# Reshaping a minibinder for a bacterial GTPase

The target is a GTPase from a Bacteroidota bacterium.

Target sequence: MQNQNTELIFLYNADSGLANAVLDTIHKTLSPSTYSCKLCLLTYGATSMKEEWKKFLDTLPAKKTFLHKDEVEKIPEFKNIPLPAVLLKKMGKAEIIISSEDFKSLDLEGLMKSIKKHFK

Starting binder: NHHNLSQAEKIRAVREDAEEIFAEVKAEYGEYLSDEDILELIIKNFELLLNDEDFWERMEENGETNYVNKKALKVVIKDLKAELEKLRQ

Folding the sequences together gives this model.
């Protein structure tokens, strides 16, 4: 009985927690060129997810899972993936669809287009 | 090891987070930012997070609300504002 479950897994290059959330926001504001999580930079305003990004995600027929760096380290399948990254999981098999290298040249529109091409 | 801290312990944990943020920002940006500037940044960002429901939802999913909640954050914001007023004297 195989059900095709589609899942997008977003791997942030940022640790979870209150202090890290504030430090990340301050870093993005004061020195965006040295901030290492391009996924975070593209999809978040100061402290919250951009509305355009939320609406885009809602259009996709997939479960969305968001993992911070400290969470990724605990998952054997993901711990060696360079961060940030976006994975697409189908039928239990996860593949990197946007690599950390790909993020270097993306803006938000490019990110959304890159993800959308894997649906319909 | 401690899965759900008391309210007093959560307040202490948030204060320790504020101290960590202060130290890190001062180490990185202390040439450009005064202690007042750094404290204002911390307060501003803590206040923004109070109203960020996505942040609290993720904190809950990760078990982080065993260490911090909105009530503890509000207490520390008050304390930090009092500290800021002392620096302005």
């Amino acid at each position: 009985m195989q059900n095709q479950n589609t899942e997008l897994i977003f791997l942030y290059n940022a640790d979870s927690g209150l202090a890290n959330a504030v430090l990340d926001t301050i870093h993005k504001t004061l020195s965006p060129s040295t901030y290492s999580c391009k996924l975070c930079l593209l999809t978040y305003g100061a402290t919250s997810m951009k509305e355009e990004w939320k609406k885009f995600l809602d259009t996709l027929p997939a479960k969305k899972t968001f993992l911070h760096k400290d969470e990724v380290e605990k998952i054997p399948e993901f711990k060696n993936i360079p961060l940030p990254a976006v994975l697409l999981k189908k039928m239990g098999k996860a593949e990197i669809i946007i690599s950390s290298e790909d993020f270097k040249s993306l803006d938000l529109e490019g990110l959304m287009k890159s993800i959308k091409k894997h649906f319909k | 090891n401690h899965h759900n801290l008391s309210q007093a312990e959560k307040i202490r944990a948030v204060r320790e987070d504020a101290e960590e943020i202060f130290a890190e920002v001062k180490a990185e940006y202390g040439e450009y930012l005064s202690d007042e500037d750094i404290l204002e940044l911390i307060i501003k960002n803590f206040e923004l997070l109070l109203n960020d429901e996505d942040f609290w939802e993720r904190m809950e999913e990760n078990g982080e609300t065993n260490y911090v909640n909105k009530k503890a954050l509000k207490v520390v914001i008050k304390d930090l504002k009092a500290e800021l007023e002392k620096l302005r004297q």

All structures here are computed, so every effect on binding is a prediction rather than a measurement.

Mutant 1. What do the binder replacements Val14Phe, Asp52Arg, Asp54Gln and Arg58Leu do? Val14 rests on target Leu18, Asp52 hydrogen-bonds to target Thr47, Asp54 forms a salt bridge with target Lys54, and Arg58 makes only marginal contact. Prediction: Binding weakens, and the starting sequence remains the working design. The model finds no reliable pose, leaving the cause unclear.

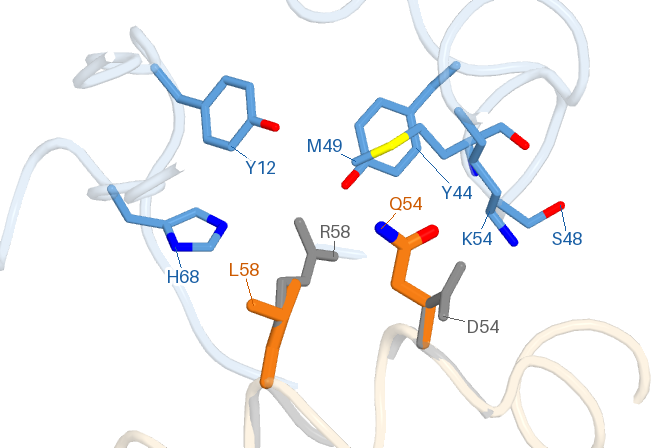
Arg58Leu and Asp54Gln overlaid on the earlier pose, with old side chains gray, new ones orange, and target residues including Tyr44, Lys54 and His68 blue. Throughout, dashed lines are the polar contacts of just the one model drawn; the text counts only contacts that most of the models share.

Mutant 2. How do Tyr29Glu, Leu48Lys, Asp52Ala and Glu64Gln fare? Tyr29 touches target Leu30 and Ser31, Leu48 and Asp52 meet target Thr47, and Glu64 hydrogen-bonds to target Ser16. Prediction: This mutant is less likely to bind, by the model. Its placement is uncertain, but putting charges at two packing positions may contribute.

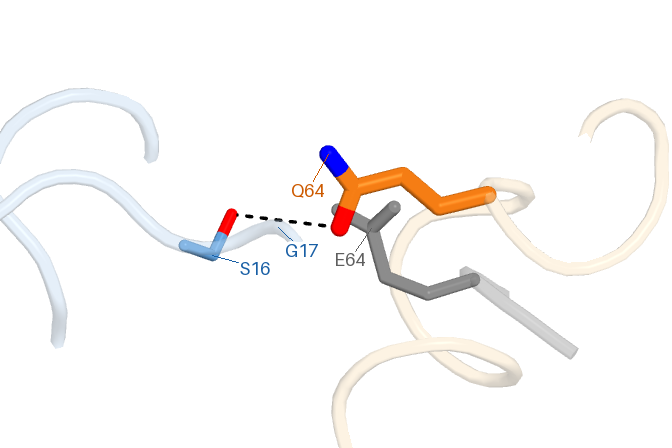
Glu64Gln beside target Ser16 and Gly17.

Mutant 3. What about Ile21Leu, Asn45Gly, Leu48Ile and Met59Tyr? Ile21 lies against Ala19, Val22 and Leu23 on a target helix, while the other three touch target Val22, Thr47 and Gly17, respectively. Prediction: The set greatly impairs binding. No dependable pose emerges, and flexible glycine may loosen the binder's second helix.

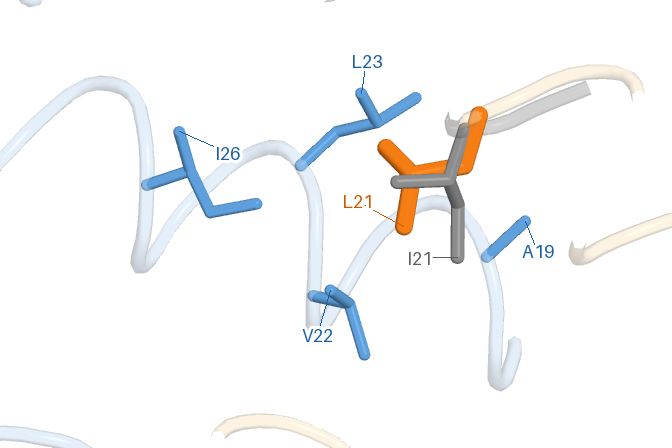
Ile21Leu overlaid on the earlier pose, near target Ala19, Val22 and Leu23.

Mutant 4. What follows from Leu48Ser, Leu49Thr, Phe55Lys and Met59Val? Both leucines contact target Thr47, Phe55 covers target Leu18 and Ala21, and Met59 meets target Gly17. Prediction: Binding is about unchanged, and the working design stays. Lys55 hydrogen-bonds to target Thr25, while binder Asp17, Thr49 and Val68 pick up target Leu18, perhaps offsetting the lost packing.

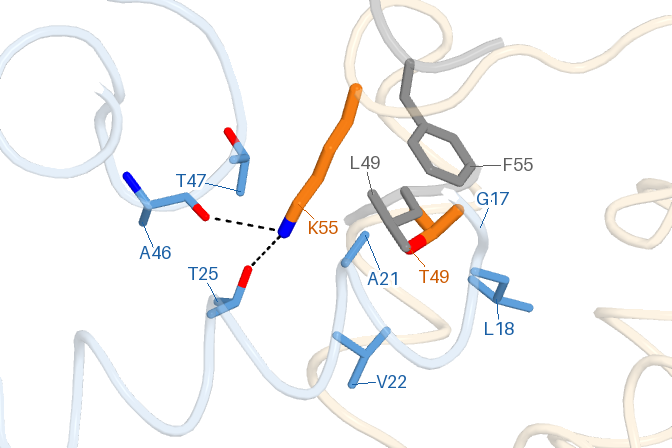
Phe55Lys and Leu49Thr among target Leu18, Ala21, Thr25 and Thr47.

Mutant 5. Do Glu20Phe, Ile21Phe, Leu33Trp and Asp54Gly make a difference? Glu20 and Leu33 graze target Ala19 and Leu30, Ile21 sits against the target helix, and Asp54 pairs with target Lys54. Prediction: Binding becomes far less likely. The model cannot place the binder reliably, so crowding by the aromatic rings is only a guess.

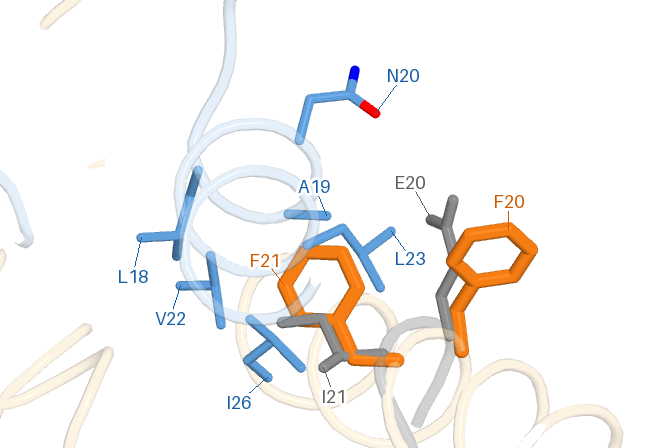
Ile21Phe and Glu20Phe overlaid on the earlier pose, near target Ala19, Val22 and Leu23.

Mutant 6. What happens with Glu20Leu, Phe46Leu, Leu49Val and Leu73Phe? In the binder's second helix, Phe46 touches target Leu18 and Val22, and Leu49 touches target Thr47; the other two make little contact. Prediction: Modeled binding weakens sharply. There is no trustworthy pose, though smaller side chains may leave the hydrophobic face underfilled.

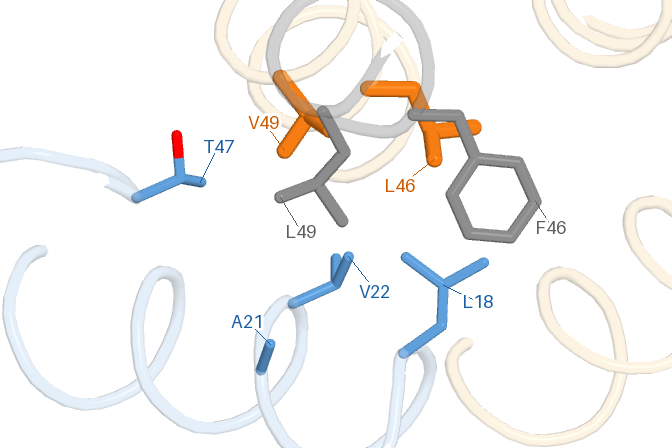
Leu49Val and Phe46Leu with target Leu18, Val22 and Thr47.

Mutant 7. How does the binder respond to Asp17Glu, Met59Phe, Glu64Ile and Leu73Glu? The original residues meet target Ala19, Gly17, Ser16 and, faintly, Leu18, in that order. Prediction: It is much less likely to bind. Without a settled pose, contacts cannot explain why.

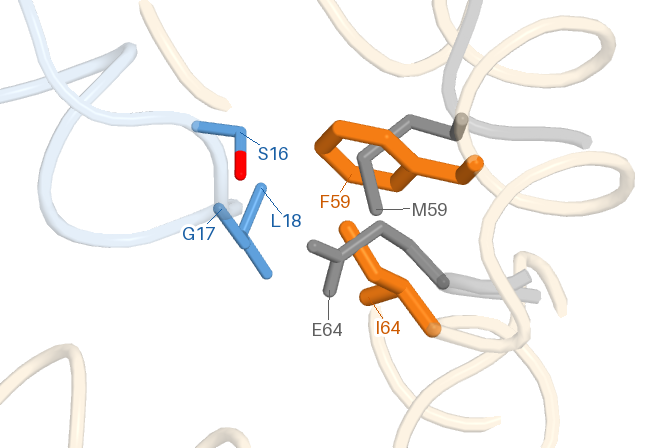
Met59Phe and Glu64Ile near target Ser16, Gly17 and Leu18.

Mutant 8. What comes of Glu24Arg, Asn45Leu, Asp52Ser and Arg58Ile? Glu24 touches target Leu23, Asn45 touches target Val22, Asp52 bonds to target Thr47, and Arg58 skims the surface. Prediction: Together they improve binding, and all four enter the working design. Leu45 spans target Val22, Thr25 and Ile26, while Ser52, in a binder loop, hydrogen-bonds to target Ser48 and the Thr47 backbone. Leucine plausibly suits the largely nonpolar helix face and serine the polar loop, but neither is tested alone.

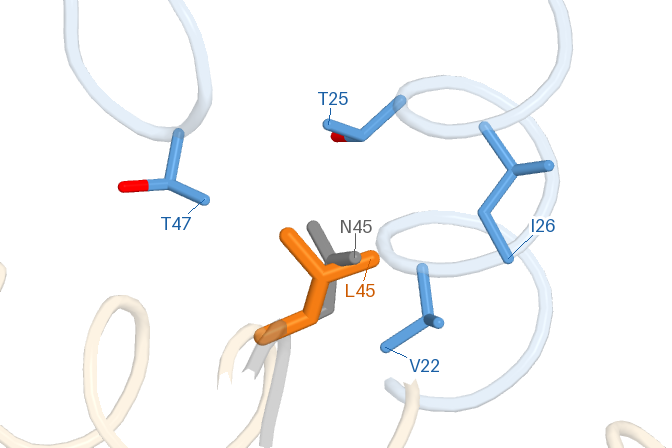
Asn45Leu with target Val22, Thr25 and Ile26.

Mutant 9. What does Glu64Gln do by itself? This binder loop residue now only brushes target Ser16 and Gly17. Prediction: It greatly strengthens binding and is carried forward. Gln64 hydrogen-bonds to target Ser16, and binder Asn62 gains a bond to the backbone of target Phe66, although binder Asp54 loses its salt bridge. Removing a negative charge near target Asp70 and Glu71 probably eases repulsion. In mutant 2, the accompanying replacements may have masked this benefit.

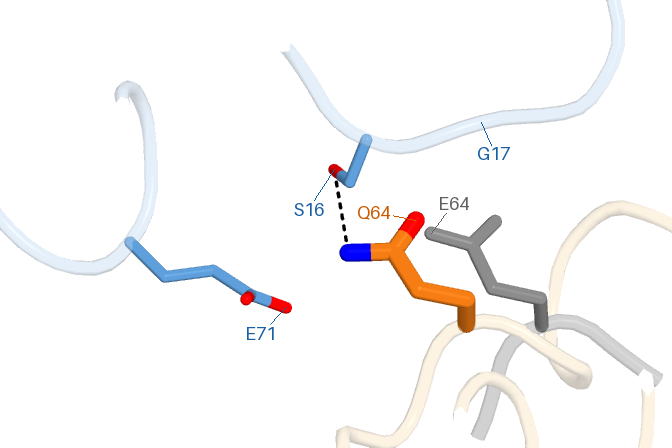
Glu64Gln with target Ser16, Gly17 and Glu71.

Mutant 10. Where do Leu48Val, Ser52Thr, Val68Ala and Leu73Phe lead? Leu48 and Ser52 hold the target loop around Thr47, while Val68 and Leu73 just reach target Leu18. Prediction: Binding is severely impaired. No clear pose forms; possibly the beta-branched valine and threonine fit that loop poorly.

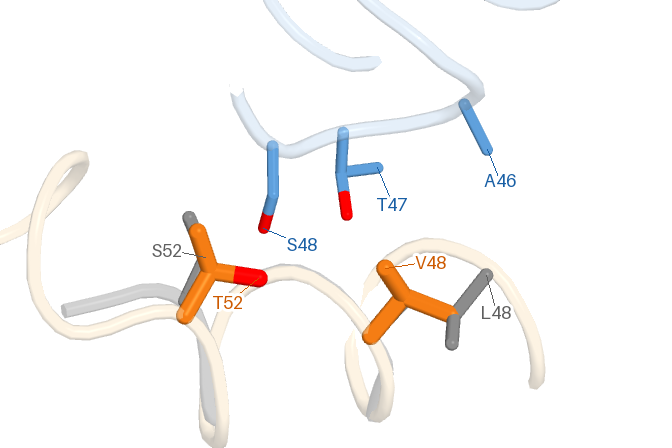
Ser52Thr and Leu48Val overlaid on the earlier pose, beside target Ala46, Thr47 and Ser48.

Mutant 11. What is the effect of Arg24Glu, Leu49Trp, Glu61Ile and Leu73Glu? Arg24 contacts target Leu23, Leu49 contacts target Ala21 and Thr47, and Glu61 and Leu73 graze target Lys64 and Leu18. Prediction: The mutant is far less likely to bind. Trp49 adds contact with target Val22 and a hydrogen bond to Thr25, but binder Val14 loses target Leu18 and binder Ser52 loses its bond to Ser48. The bulky ring may disturb its neighbors, and charged Glu73 against the target's oily Leu18 may also be costly.

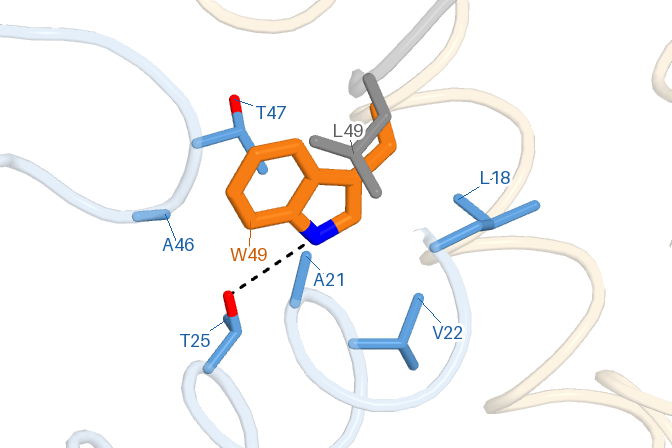
Leu49Trp among target Ala21, Val22, Thr25 and Thr47.

Mutant 12. How about Glu20Ala, Leu45Met, Leu49Pro and Asp54Tyr? Glu20 hardly reaches the target, both leucines meet its helix, and Asp54 now hydrogen-bonds to the backbone of target Met49. Prediction: Binding weakens greatly. The pose is unresolved, but proline, lacking a backbone amide hydrogen, could disrupt the binder's second helix.

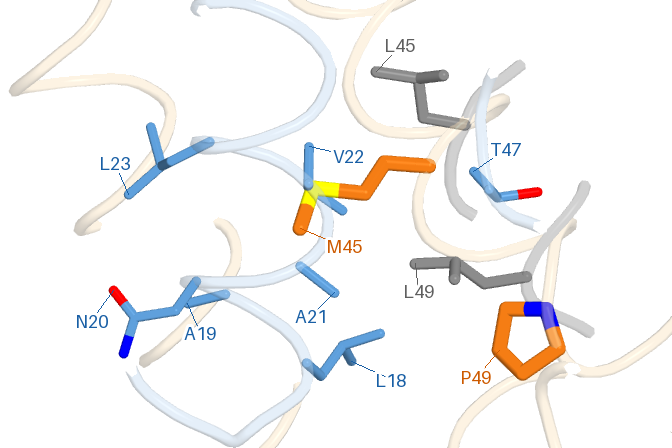
Leu45Met and Leu49Pro overlaid on the earlier pose, near target Ala21, Val22 and Thr47.

Mutant 13. What do Arg24Ser, Tyr29Glu, Leu48Val and Met59Ala bring? The first three positions lean on target Leu23, Leu30 and Thr47, while Met59 has no lasting partner. Prediction: They strongly impair binding, with no convincing pose. As in mutant 2, glutamate may be a poor neighbor for target Leu30, though the other replacements could matter as much.

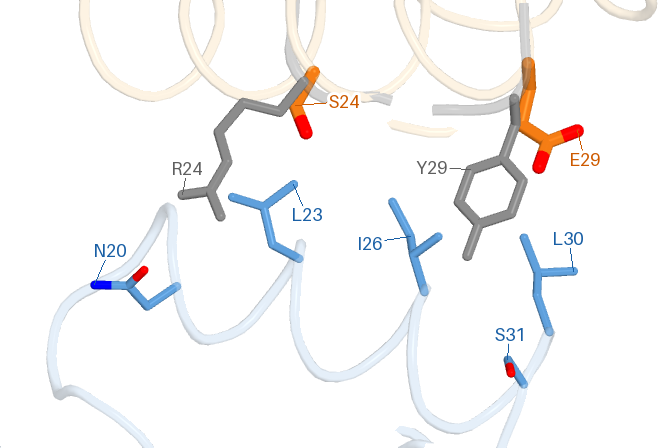
Arg24Ser and Tyr29Glu near target Leu23, Ile26 and Leu30.

Mutant 14. What changes with Ile21Val, Leu41Ile, Glu61Ala and Arg88Lys? Ile21 touches target Ala19, Val22 and Leu23, Leu41 touches target Ile26, Glu61 skims target Lys64, and Arg88 has no stable contact. Prediction: Binding improves, and this becomes the working design. Val21 and Ile41 keep the same partners, Ala61 and Lys88 make no steady contact, and binder Leu49 gains target Leu18. Subtle repacking is possible, but the contacts do not single out a cause.

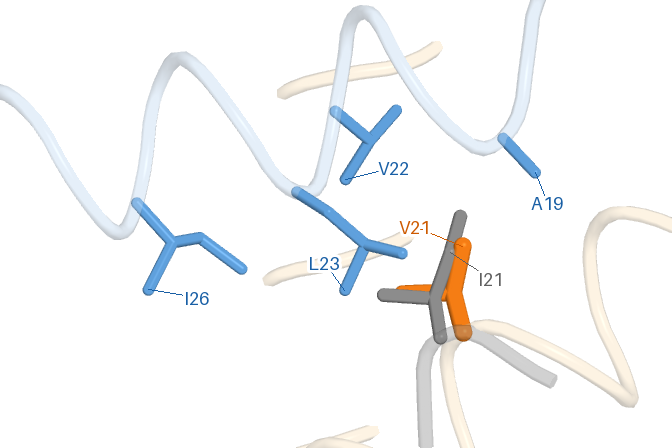
Ile21Val with target Ala19, Val22 and Leu23.

Mutant 15. How does Phe55Pro alone play out? Phe55, in the binder's third helix, rests on target Leu18. Prediction: Binding is much less likely, by the model. Pro55 makes no steady contact, the pose shifts, and binder Val14 and Leu49 both lose target Leu18. Since lysine is tolerated here in mutant 4, proline's effect on the backbone may matter more than losing the ring.

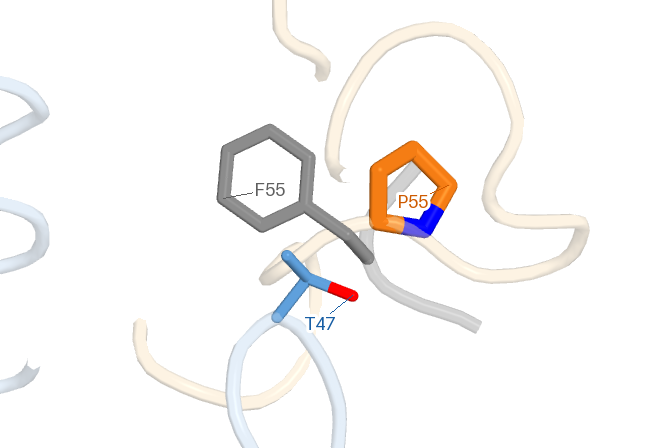
Phe55Pro near target Thr47, with the old binder overlaid on the new pose.

Mutant 16. What if Ile41Leu restores the original residue? Ile41, in the binder's second helix, contacts target Ile26. Prediction: Binding stays about the same, and the working design keeps isoleucine. Leucine touches the same partner, suggesting that mutant 14 owes its gain to its other replacements.

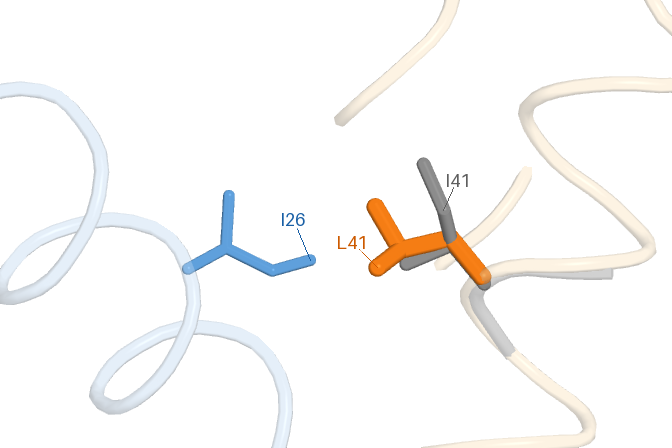
Ile41Leu beside target Ile26.

The best design is mutant 14, which also carries the replacements from mutants 8 and 9. It is predicted to bind far better than the starting binder.

Final sequence: NHHNLSQAEKIRAVREDAEEVFARVKAEYGEYLSDEDILEIIIKLFELLLNSEDFWEIMEANGQTNYVNKKALKVVIKDLKAELEKLKQ

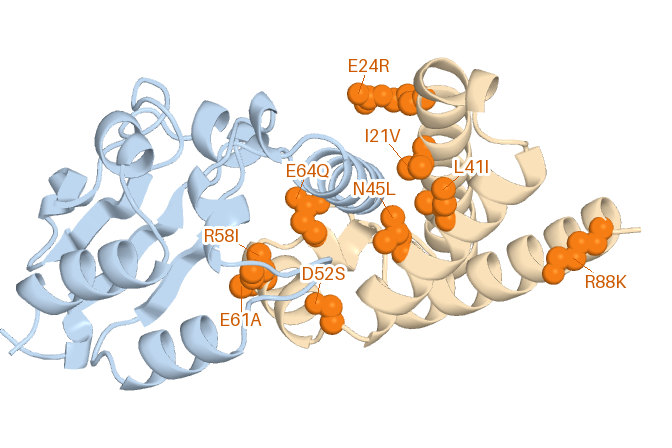
The final complex, with the target pale blue, the binder pale orange, and side chains that differ from the start as orange spheres.

The predictions favor a hydrophobic face along the target helix from Leu18 to Leu30. Binder Val14, Phe46, Leu49, Phe55 and Leu73 surround target Leu18. Binder Val21 and Leu45 cover target Val22, either isoleucine or leucine at position 41 meets target Ile26, and Tyr29 reaches target Leu30.

Beside that face, they favor polar partners: binder Ser52 and Asp54 for the target loop from Thr47 to Met49, and neutral amides at positions 62 and 64, both hydrogen-bonded to target Glu71 in the final model. Glutamine at 64 is the only gain traced to a single replacement.

They disfavor a negative charge at binder position 64 and proline in the contacting helices. More tentatively, since these changes come in groups, they argue against added aromatic bulk at the interface and glutamate beside target Leu18 or Leu30.